Antibody replacements against a prephenate dehydrogenase

The starting design is an antibody Fv set against a largely helical surface of prephenate dehydrogenase from Alteromonadaceae. Structures and effects on binding all come from computation, not measurement.

Target: MDKTKLIEQIQENLKDIYHKAIDADTVIQQQQEQGKAKYTELFKDSLFKAKDRQFLPYVEELASDLVLLQESQDDEHFVTQLKVMVAKLEQIHGLLANFKQLTR

Starting design: VH: QVHLVQSGAEVKKPGASVKVSCKASGYTFTDYYMHWVRQAPGQRLEWMGWINPDSGAARYSQKFQDRVTITRDTSASTAYMELSSLRSEDTAVYYCALLEMVRIDLEDSIWGQGTMVTVSS VL: DIVMTQSPDSLAVSLGERATINCKSSQNLYNVIYGQNALAWYQQKPGQPPKLLFYWASKRASGVPDRFSGSGSGTDFTLTISSLQAEDVAVYYCHQYNPRSSTFGGGTKVEIK

Structure prediction before any mutation:
């Protein structure tokens, strides 16, 4: 397992999600200003600590998680953290895709 | 190649409105925010706002928010900026631009050619 | 809006000498996703649109001569021209591109002394 390569792959995934979150958050802000939709909490049963009306705080949590993953010295701890991060990544990708489809 | 082509120069009287167009080509119009920036003769660049062409949502600088409207027509790959209640100090070159460095693969800036708007009595 | 403050407003530098332009933001420009500062520098010559010099504070745009350098982090940024050339006479702008807004500095006019 090449930890450096895995971290690089996660970093690229985060950049992709970041762009998608910016797009989604622009739509959310416009809808809130028009009083049409209420996105007081994006994830109901999420793995995230964040609770917000926008996607960016969730992406920022993942960025912080990645820093902790890079600092992990124990292989068992690294694998445990990696599994949590992958699950979070899957959740946010799914929610962003569903959001984009629903707001078309 | 990426191109932003703006509508031609305009001369307006105080109190009128102007609408400048910016036609995009060479990329997927809805993938990047379109920004509007103006520059009065001999003066600084002033950011006016942006639009997400995919959703149509727009944000404006506080200076212009009461008078500017930014829109787009996705079928024409065209963004528009309308400035109302024109004053002589609105005389400037108005630019559309792609300013999202985080998403631009191009190693050069992408600006329209500019549209001169002259407000005179 | 994030306020961008450039200094000086203008400067005159002898050919071959160093020009230093400073930019300060009202907020930290560090982007945690990219691990970089969301700050760009533009050069604008009379009658032309601005031309990108640097993004992410220090990443060189295509075709920008080696004598230019961008540096800084957080709220304080610098554009340096190590040996001024005649073609470097222009107005230079810093630009922040935080996701919620975009702001230009007031510009710095560089002239030959």
């Amino acid at each position: 397992m090449d930890k450096t390569k895995l971290i690089e792959q996660i970093q690229e995934n985060l950049k992709d999600i970041y762009h998608k979150a910016i797009d989604a958050d622009t739509v959310i802000q416009q809808q809130q200003e028009q009083g049409k939709a209420k996105y007081t909490e994006l994830f109901k049963d999420s793995l995230f600590k964040a609770k917000d009306r926008q996607f960016l705080p969730y992406v920022e949590e993942l960025a912080s998680d990645l820093v902790l993953l890079q600092e992990s010295q124990d292989d068992e701890h690294f694998v445990t953290q990696l599994k949590v991060m992958v699950a979070k990544l899957e959740q946010i990708h799914g929610l962003l895709a569903n959001f984009k489809q629903l707001t078309r | 190649q990426v191109h932003l082509v703006q509508s031609g120069a305009e001369v307006k009287k105080p109190g009128a409105s102007v609408k400048v167009s910016c036609k995009a080509s060479g990329y997927t119009f809805t993938d990047y925010y379109m920004h509007w920036v103006r520059q009065a003769p001999g003066q600084r660049l002033e950011w006016m706002g942006w639009i997400n062409p995919d959703s149509g949502a727009a944000r404006y600088s506080q200076k212009f928010q009461d008078r500017v409207t930014i829109t787009r027509d996705t079928s024409a790959s065209t963004a528009y900026m309308e400035l109302s209640s024109l004053r002589s100090e609105d005389t400037a070159v108005y630019y559309c631009a792609l300013l999202e460095m985080v998403r631009i693969d191009l190693e050069d800036s992408i600006w329209g050619q500019g549209t001169m708007v002259t407000v005179s009595s | 809006d994030i306020v961008m403050t450039q200094s000086p407003d203008s400067l005159a530098v002898s050919l071959g000498e160093r020009a230093t332009i400073n930019c300060k933001s009202s907020q930290n420009l560090y982007n945690v996703i990219y691990g970089q500062n969301a700050l760009a520098w533009y050069q604008q010559k009379p009658g032309q649109p601005p031309k990108l010099l640097f993004y992410w504070a220090s990443k060189r745009a295509s075709g920008v001569p080696d004598r230019f350098s961008g540096s800084g982090s957080g709220t304080d940024f610098t554009l340096t021209i190590s040996s001024l050339q005649a073609e470097d006479v222009a107005v230079y702008y810093c630009h922040q591109y935080n996701p919620r807004s975009s702001t230009f500095g007031g510009g710095t006019k560089v002239e030959i002394k």

Numbering is sequential along each chain. Antibody residues are marked heavy-chain or light-chain, and all others are the target's.

Heavy-chain Y33 rests on I22, heavy-chain W50 and A57 on T26, and heavy-chain V102 and R103 on H19. Light-chain CDR-L1 covers L14, K15, Y18 and A63 and hydrogen-bonds to Y18 and H19, while CDR-L3 reaches Y18, I22 and Q54. Each mutant is made from and compared with the template, the best design so far, initially this one.

1. Problem: Should light-chain I33P with P99A be considered a gain-of-binding mutant? Solution: No, it is predicted to lose binding. Light-chain P33 keeps isoleucine's contacts with L14, K15 and Y18 and adds a backbone hydrogen bond to Q11. Light-chain A99 trades packing against Y18 and I22 for a backbone bond to Y18. The lost packing may matter, but either replacement could be responsible.

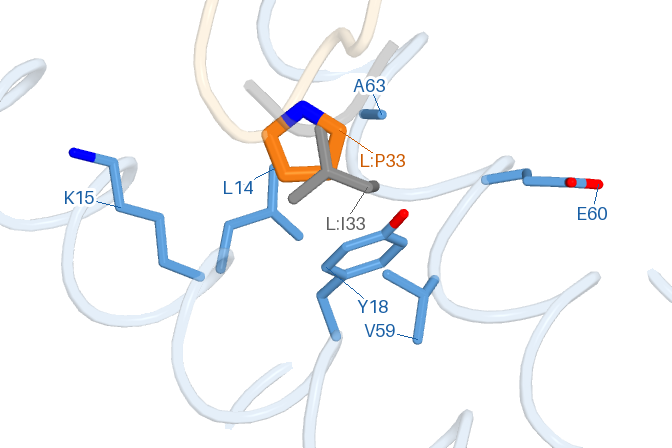
Light-chain I33P near L14, K15 and Y18, with the old side chain gray, the new one orange and target residues blue. Each close-up shows one of several predicted models, with close polar atoms joined by dashes; the text counts only contacts that most of the models share.

2. Problem: Up, down or flat: how does light-chain I33N with R100Y affect binding? Solution: Predicted binding is sharply down. The template's packing against L14, K15 and Y18 and its hydrogen bond to Q54 are both at stake. Polar asparagine may suit that greasy patch poorly, but the mutant cannot be placed reliably, so this is conjecture.

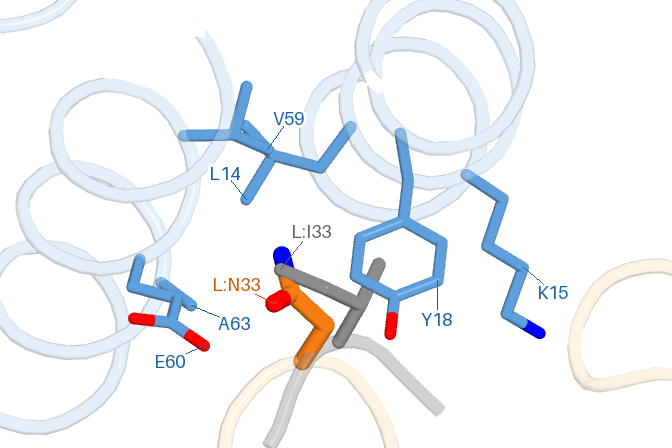
Light-chain I33N near L14, K15 and Y18.

3. Problem: Is heavy-chain Y33R a good or bad idea for binding? Solution: Good; predicted affinity rises. In CDR-H1, tyrosine lies against I22, whereas arginine forms a salt bridge with D23 and hydrogen-bonds to the H19 backbone. Heavy-chain N52 also settles against D23. Pairing a positive charge with this acid probably explains the gain. This becomes the template.

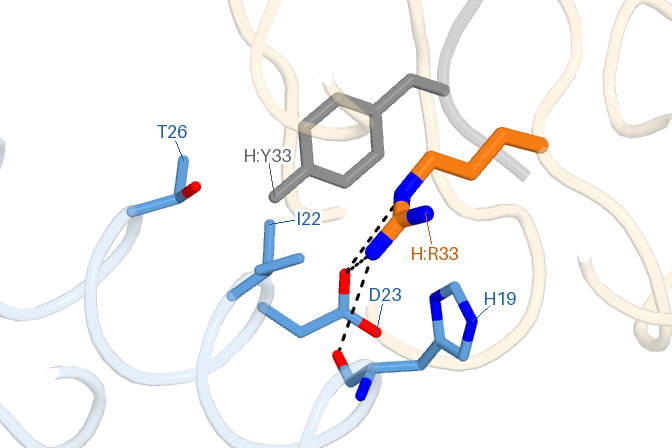
Heavy-chain Y33R beside H19, I22 and D23.

4. Problem: Does heavy-chain R33Y with N52Y count as a gain-of-binding mutant? Solution: No, modelled binding weakens. Both tyrosines hydrogen-bond to D23, but the salt bridge and the bond to the H19 backbone disappear. In CDR-H2, heavy-chain A58 and R59 lose bonds to Q30 and T26. Neutral donors seem a poor substitute for the charge, consistent with mutant 3.

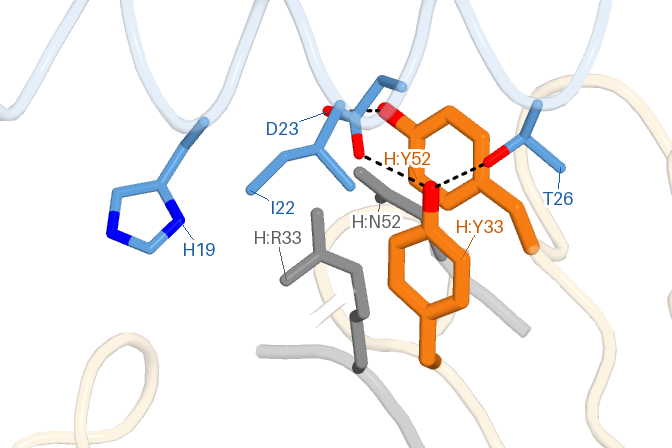
Heavy-chain R33Y and N52Y around H19, D23 and T26.

5. Problem: With heavy-chain N52R and light-chain N31E, is binding up, down or flat? Solution: Far down, by prediction. The asparagines hydrogen-bond to D23 and Y18 respectively in the template. Longer, charged side chains may not fit there, but no dependable structure emerges to show which replacement hurts.

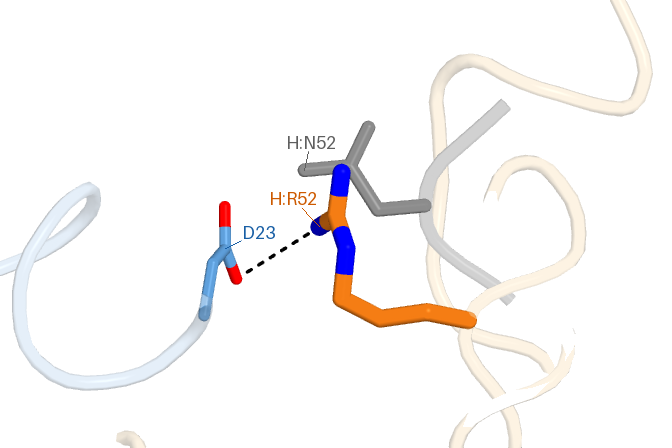
Heavy-chain N52R next to D23.

6. Problem: Heavy-chain S55Y with light-chain Y34N: good idea or bad? Solution: Bad; expected binding drops. Heavy-chain S55 only grazes D23, while tyrosine spreads over D23, A24, F99 and K100. Light-chain N34 holds K15 but gives up the ring's contact with Y18 and bond to H19. Heavy-chain bonds to H19, Q29 and Q30 also go, so the new surface apparently fails to repay the losses.

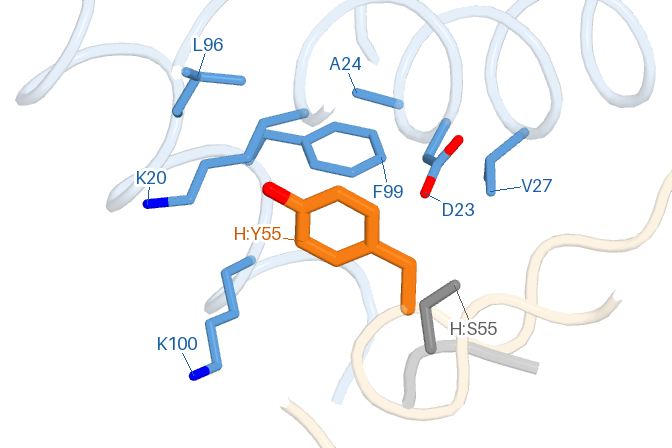
Heavy-chain S55Y among D23, A24, F99 and K100.

7. Problem: Is heavy-chain R33G with R103P a gain-of-binding mutant? Solution: No, the predicted loss is large. Heavy-chain R33 ties down D23 and H19, and heavy-chain R103, in CDR-H3, leans on H19. Neither glycine nor proline keeps a lasting hold on the target, probably because both lack arginine's reach and charge.

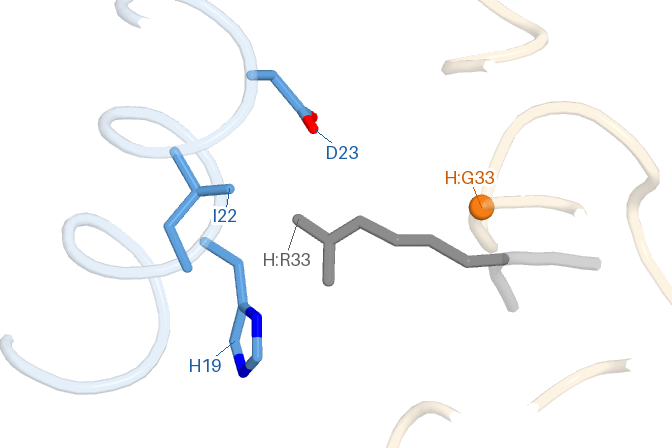
Heavy-chain R33G facing H19, I22 and D23.

8. Problem: Up, down or flat for heavy-chain S55D with light-chain R100P? Solution: Flat, as modelled, so the template stays. Aspartate puts a negative charge near D23, and proline exchanges arginine's contact with L56 for a brush with I22. Both look unfavorable, and the contacts do not explain the tolerance.

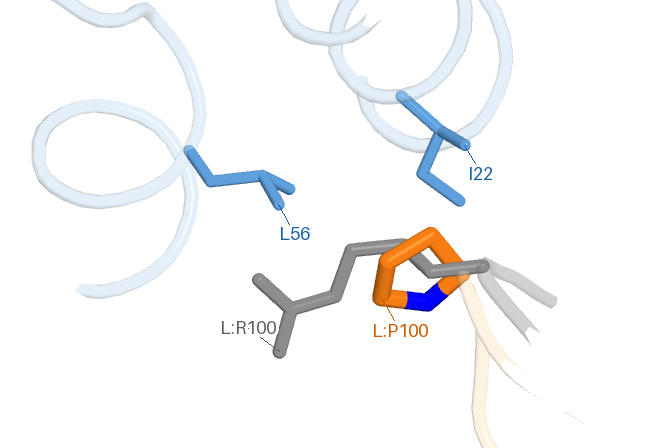
Light-chain R100P with I22 and L56.

9. Problem: Is heavy-chain A58I with light-chain I33F a good or bad idea? Solution: Bad; computed binding falls. Heavy-chain I58 loses alanine's backbone bond to Q30, and heavy-chain R59 lets go of Q29. Light-chain F33 keeps Y18 and gains V59, A63 and a backbone bond to Q11, but leaves K15. Bulk at either site may shift its loop.

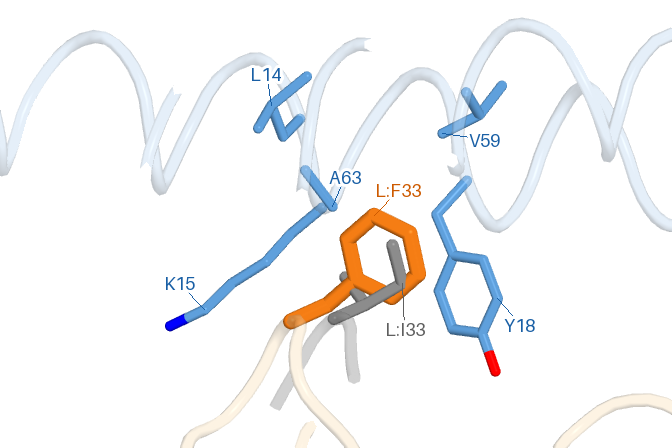
Light-chain I33F among K15, Y18, V59 and A63.

10. Problem: Should light-chain N98M be considered a gain-of-binding mutant? Solution: No, the prediction is neutral, and the template stays. Asparagine skims Y18, and methionine finds no consistent partner. Although CDR-L1 picks up contacts with V59, E60 and A63, this CDR-L3 side chain appears peripheral.

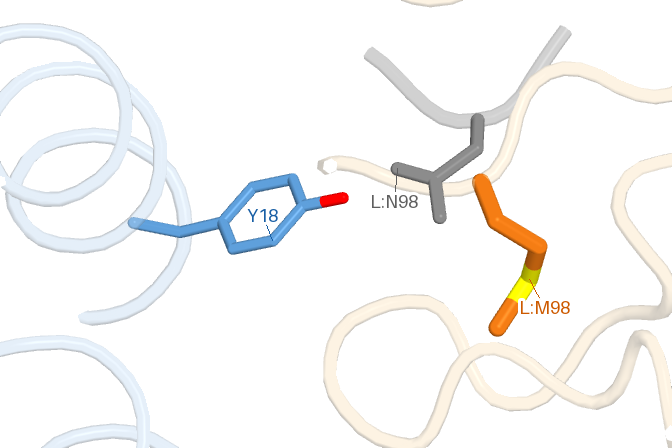
Light-chain N98M near Y18.

11. Problem: Does light-chain I33V with P99G send binding up, down or leave it flat? Solution: Up, by prediction, giving a new template. Light-chain V33 keeps K15 and Y18, adding L14 and a backbone bond to Q11. Light-chain G99 swaps packing against Y18 and I22 for a backbone bond to Y18. Light-chain V32 gains E60 and A63, and light-chain R100 bonds to Q54. Mutant 1 makes similar contacts at the replaced sites yet loses, so those alone cannot explain this gain; greater backbone freedom may help.

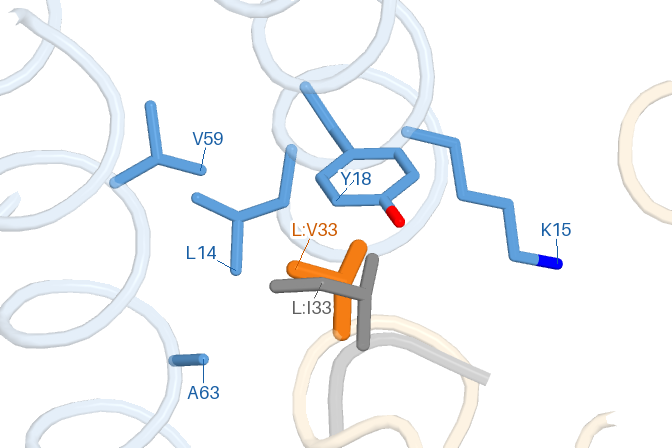
Light-chain I33V against L14, K15 and Y18.

12. Problem: Light-chain Y34K: good idea or bad? Solution: Bad; predicted binding drops steeply. Tyrosine lies across K15 and Y18 and hydrogen-bonds to H19. The mutant's placement is too uncertain to read, but losing the ring and bringing a positive charge toward K15 are plausible causes.

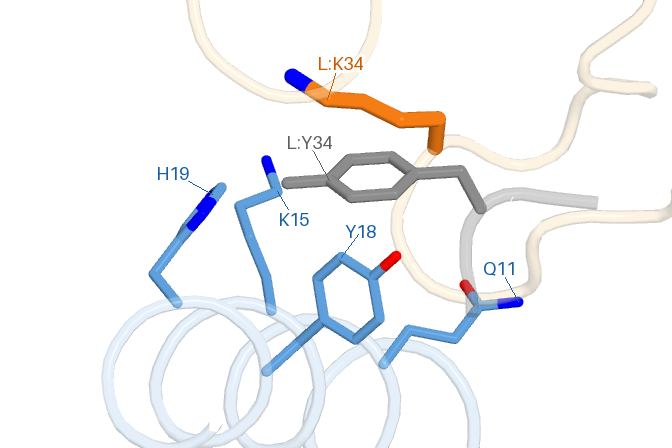
Light-chain Y34K near K15, Y18 and H19.

13. Problem: Is heavy-chain A57I with light-chain G35Q a gain-of-binding mutant? Solution: Yes, it is predicted to gain binding and becomes the template. Alanine meets only D23, while isoleucine extends across T26 and V27, whose methyl groups suit a hydrophobic partner. Glutamine lightly reaches Q11, V67 and Q70, where glycine has no regular contact. Isoleucine looks the likelier contributor, though neither is tested alone.

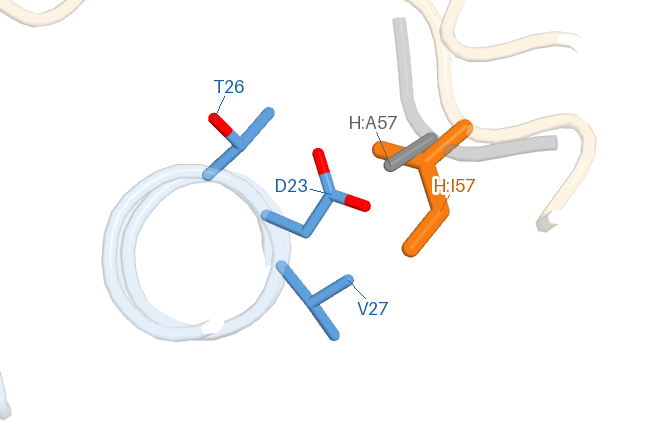
Heavy-chain A57I against D23, T26 and V27.

14. Problem: Up, down or flat for heavy-chain R103Y? Solution: Predicted binding is flat, and arginine stays. Tyrosine drops the hydrogen bond to H19 but lies against both H19 and Y18. Heavy-chain R33 loses a bond to H19, and heavy-chain S55 its bond to D23. Aromatic packing may offset these losses.

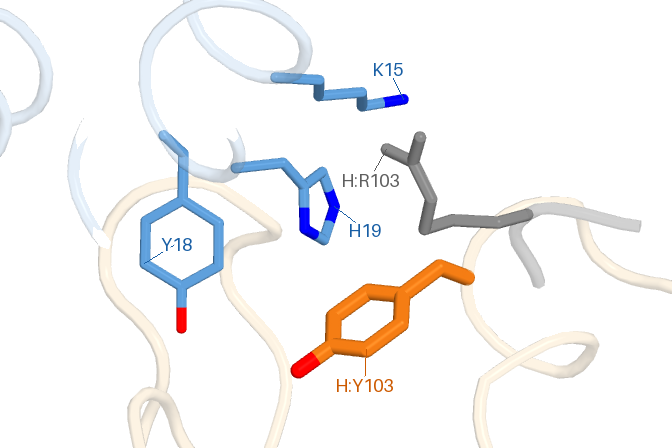
Heavy-chain R103Y beside Y18 and H19.

15. Problem: Is light-chain V32I with Y34F a good or bad idea? Solution: Neither; modelled binding holds steady, and the template is unchanged. Isoleucine meets E60 and A63 as valine does. Phenylalanine keeps K15 and Y18 without bonding to H19, suggesting that the ring matters more than its hydroxyl.

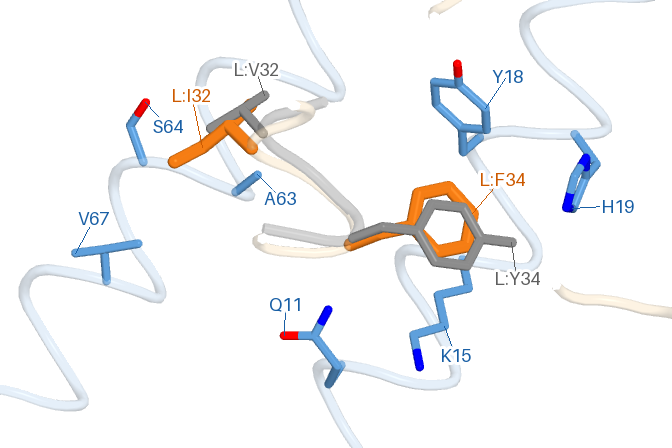
Light-chain Y34F and V32I with K15, Y18, H19 and A63.

16. Problem: Does heavy-chain R33M with A58G qualify as a gain-of-binding mutant? Solution: No, computed binding declines. Glycine preserves the backbone bond to Q30, but methionine only brushes D23, losing the salt bridge and the bonds to H19. Length without charge seems insufficient.

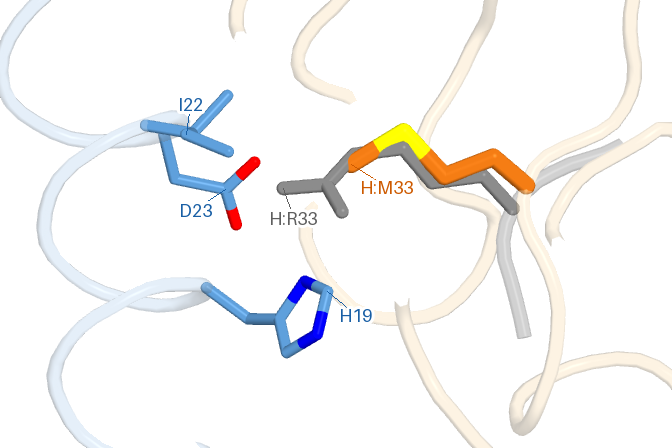
Heavy-chain R33M near H19, I22 and D23.

17. Problem: With light-chain N31Y and Q35R, is binding up, down or flat? Solution: Well down, in the prediction. Arginine turns glutamine's faint contacts into hydrogen bonds with Q11 and Q70, but tyrosine loses asparagine's bond to Y18. Contacts with D23, Q29 and E60 slip elsewhere, despite new CDR-L3 contacts with Y18 and I22. As mutant 5 also hints, light-chain N31 may be hard to replace.

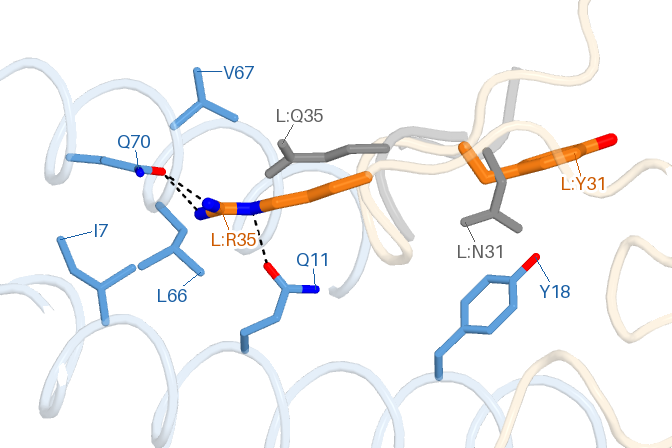
Light-chain Q35R and N31Y with Q11, Y18 and Q70.

18. Problem: Heavy-chain R33Y with light-chain Y34W: good idea or bad? Solution: Bad; expected affinity falls. Tyrosine hydrogen-bonds to D23 but cannot form arginine's salt bridge. Tryptophan covers K15, Y18 and H19 without the bond to H19. Mutants 3 and 15 point to the lost arginine, leaving tryptophan's own effect unknown.

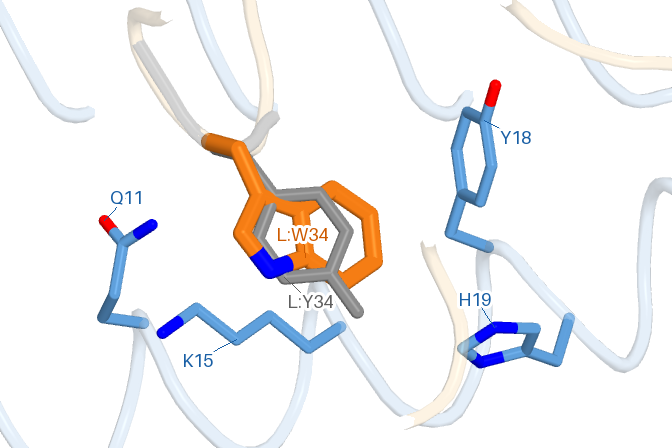
Light-chain Y34W over K15, Y18 and H19.

The best design is mutant 13, carrying heavy-chain Y33R and A57I and light-chain I33V, G35Q and P99G. Its interface is confidently modelled, and its predicted binding is far better than the starting design's.

Final design: VH: QVHLVQSGAEVKKPGASVKVSCKASGYTFTDYRMHWVRQAPGQRLEWMGWINPDSGIARYSQKFQDRVTITRDTSASTAYMELSSLRSEDTAVYYCALLEMVRIDLEDSIWGQGTMVTVSS VL: DIVMTQSPDSLAVSLGERATINCKSSQNLYNVVYQQNALAWYQQKPGQPPKLLFYWASKRASGVPDRFSGSGSGTDFTLTISSLQAEDVAVYYCHQYNGRSSTFGGGTKVEIK

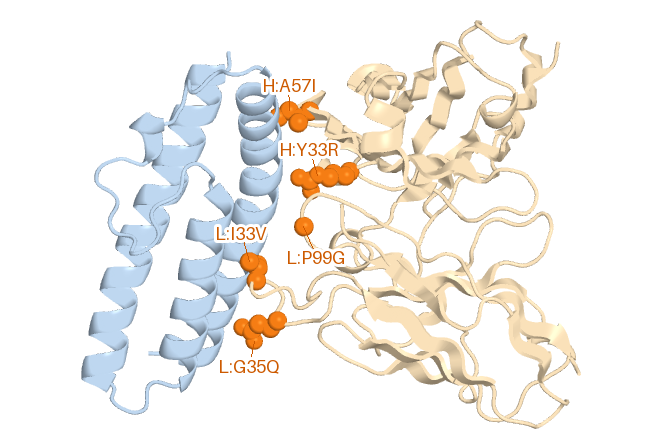
The final complex, with the target pale blue, the antibody pale orange and side chains that differ from the start as orange spheres.

The predictions favor a binder that grips the helical face from Q11 to Q30. The clearest preference is heavy-chain R33, pairing with D23 and bonding to H19, with heavy-chain N52 as a compact polar neighbor. Hydrophobic heavy-chain I57 suits T26 and V27, while small heavy-chain A58 and long, polar R59 reach Q30 and Q29.

Around K15 and Y18, they favor tyrosine or phenylalanine at light-chain 34, a compact hydrophobe at light-chain 33, the hydrogen-bonding light-chain N31 and a flexible light-chain G99. Light-chain 32, 98 and 100 and heavy-chain 103 tolerate some change.

They argue most directly against lysine at light-chain 34 and against giving up the charge at heavy-chain 33. More tentatively, since the evidence comes from paired replacements, they discourage larger side chains at light-chain 31 and heavy-chain 52 and 58, and asparagine at light-chain 33 or 34.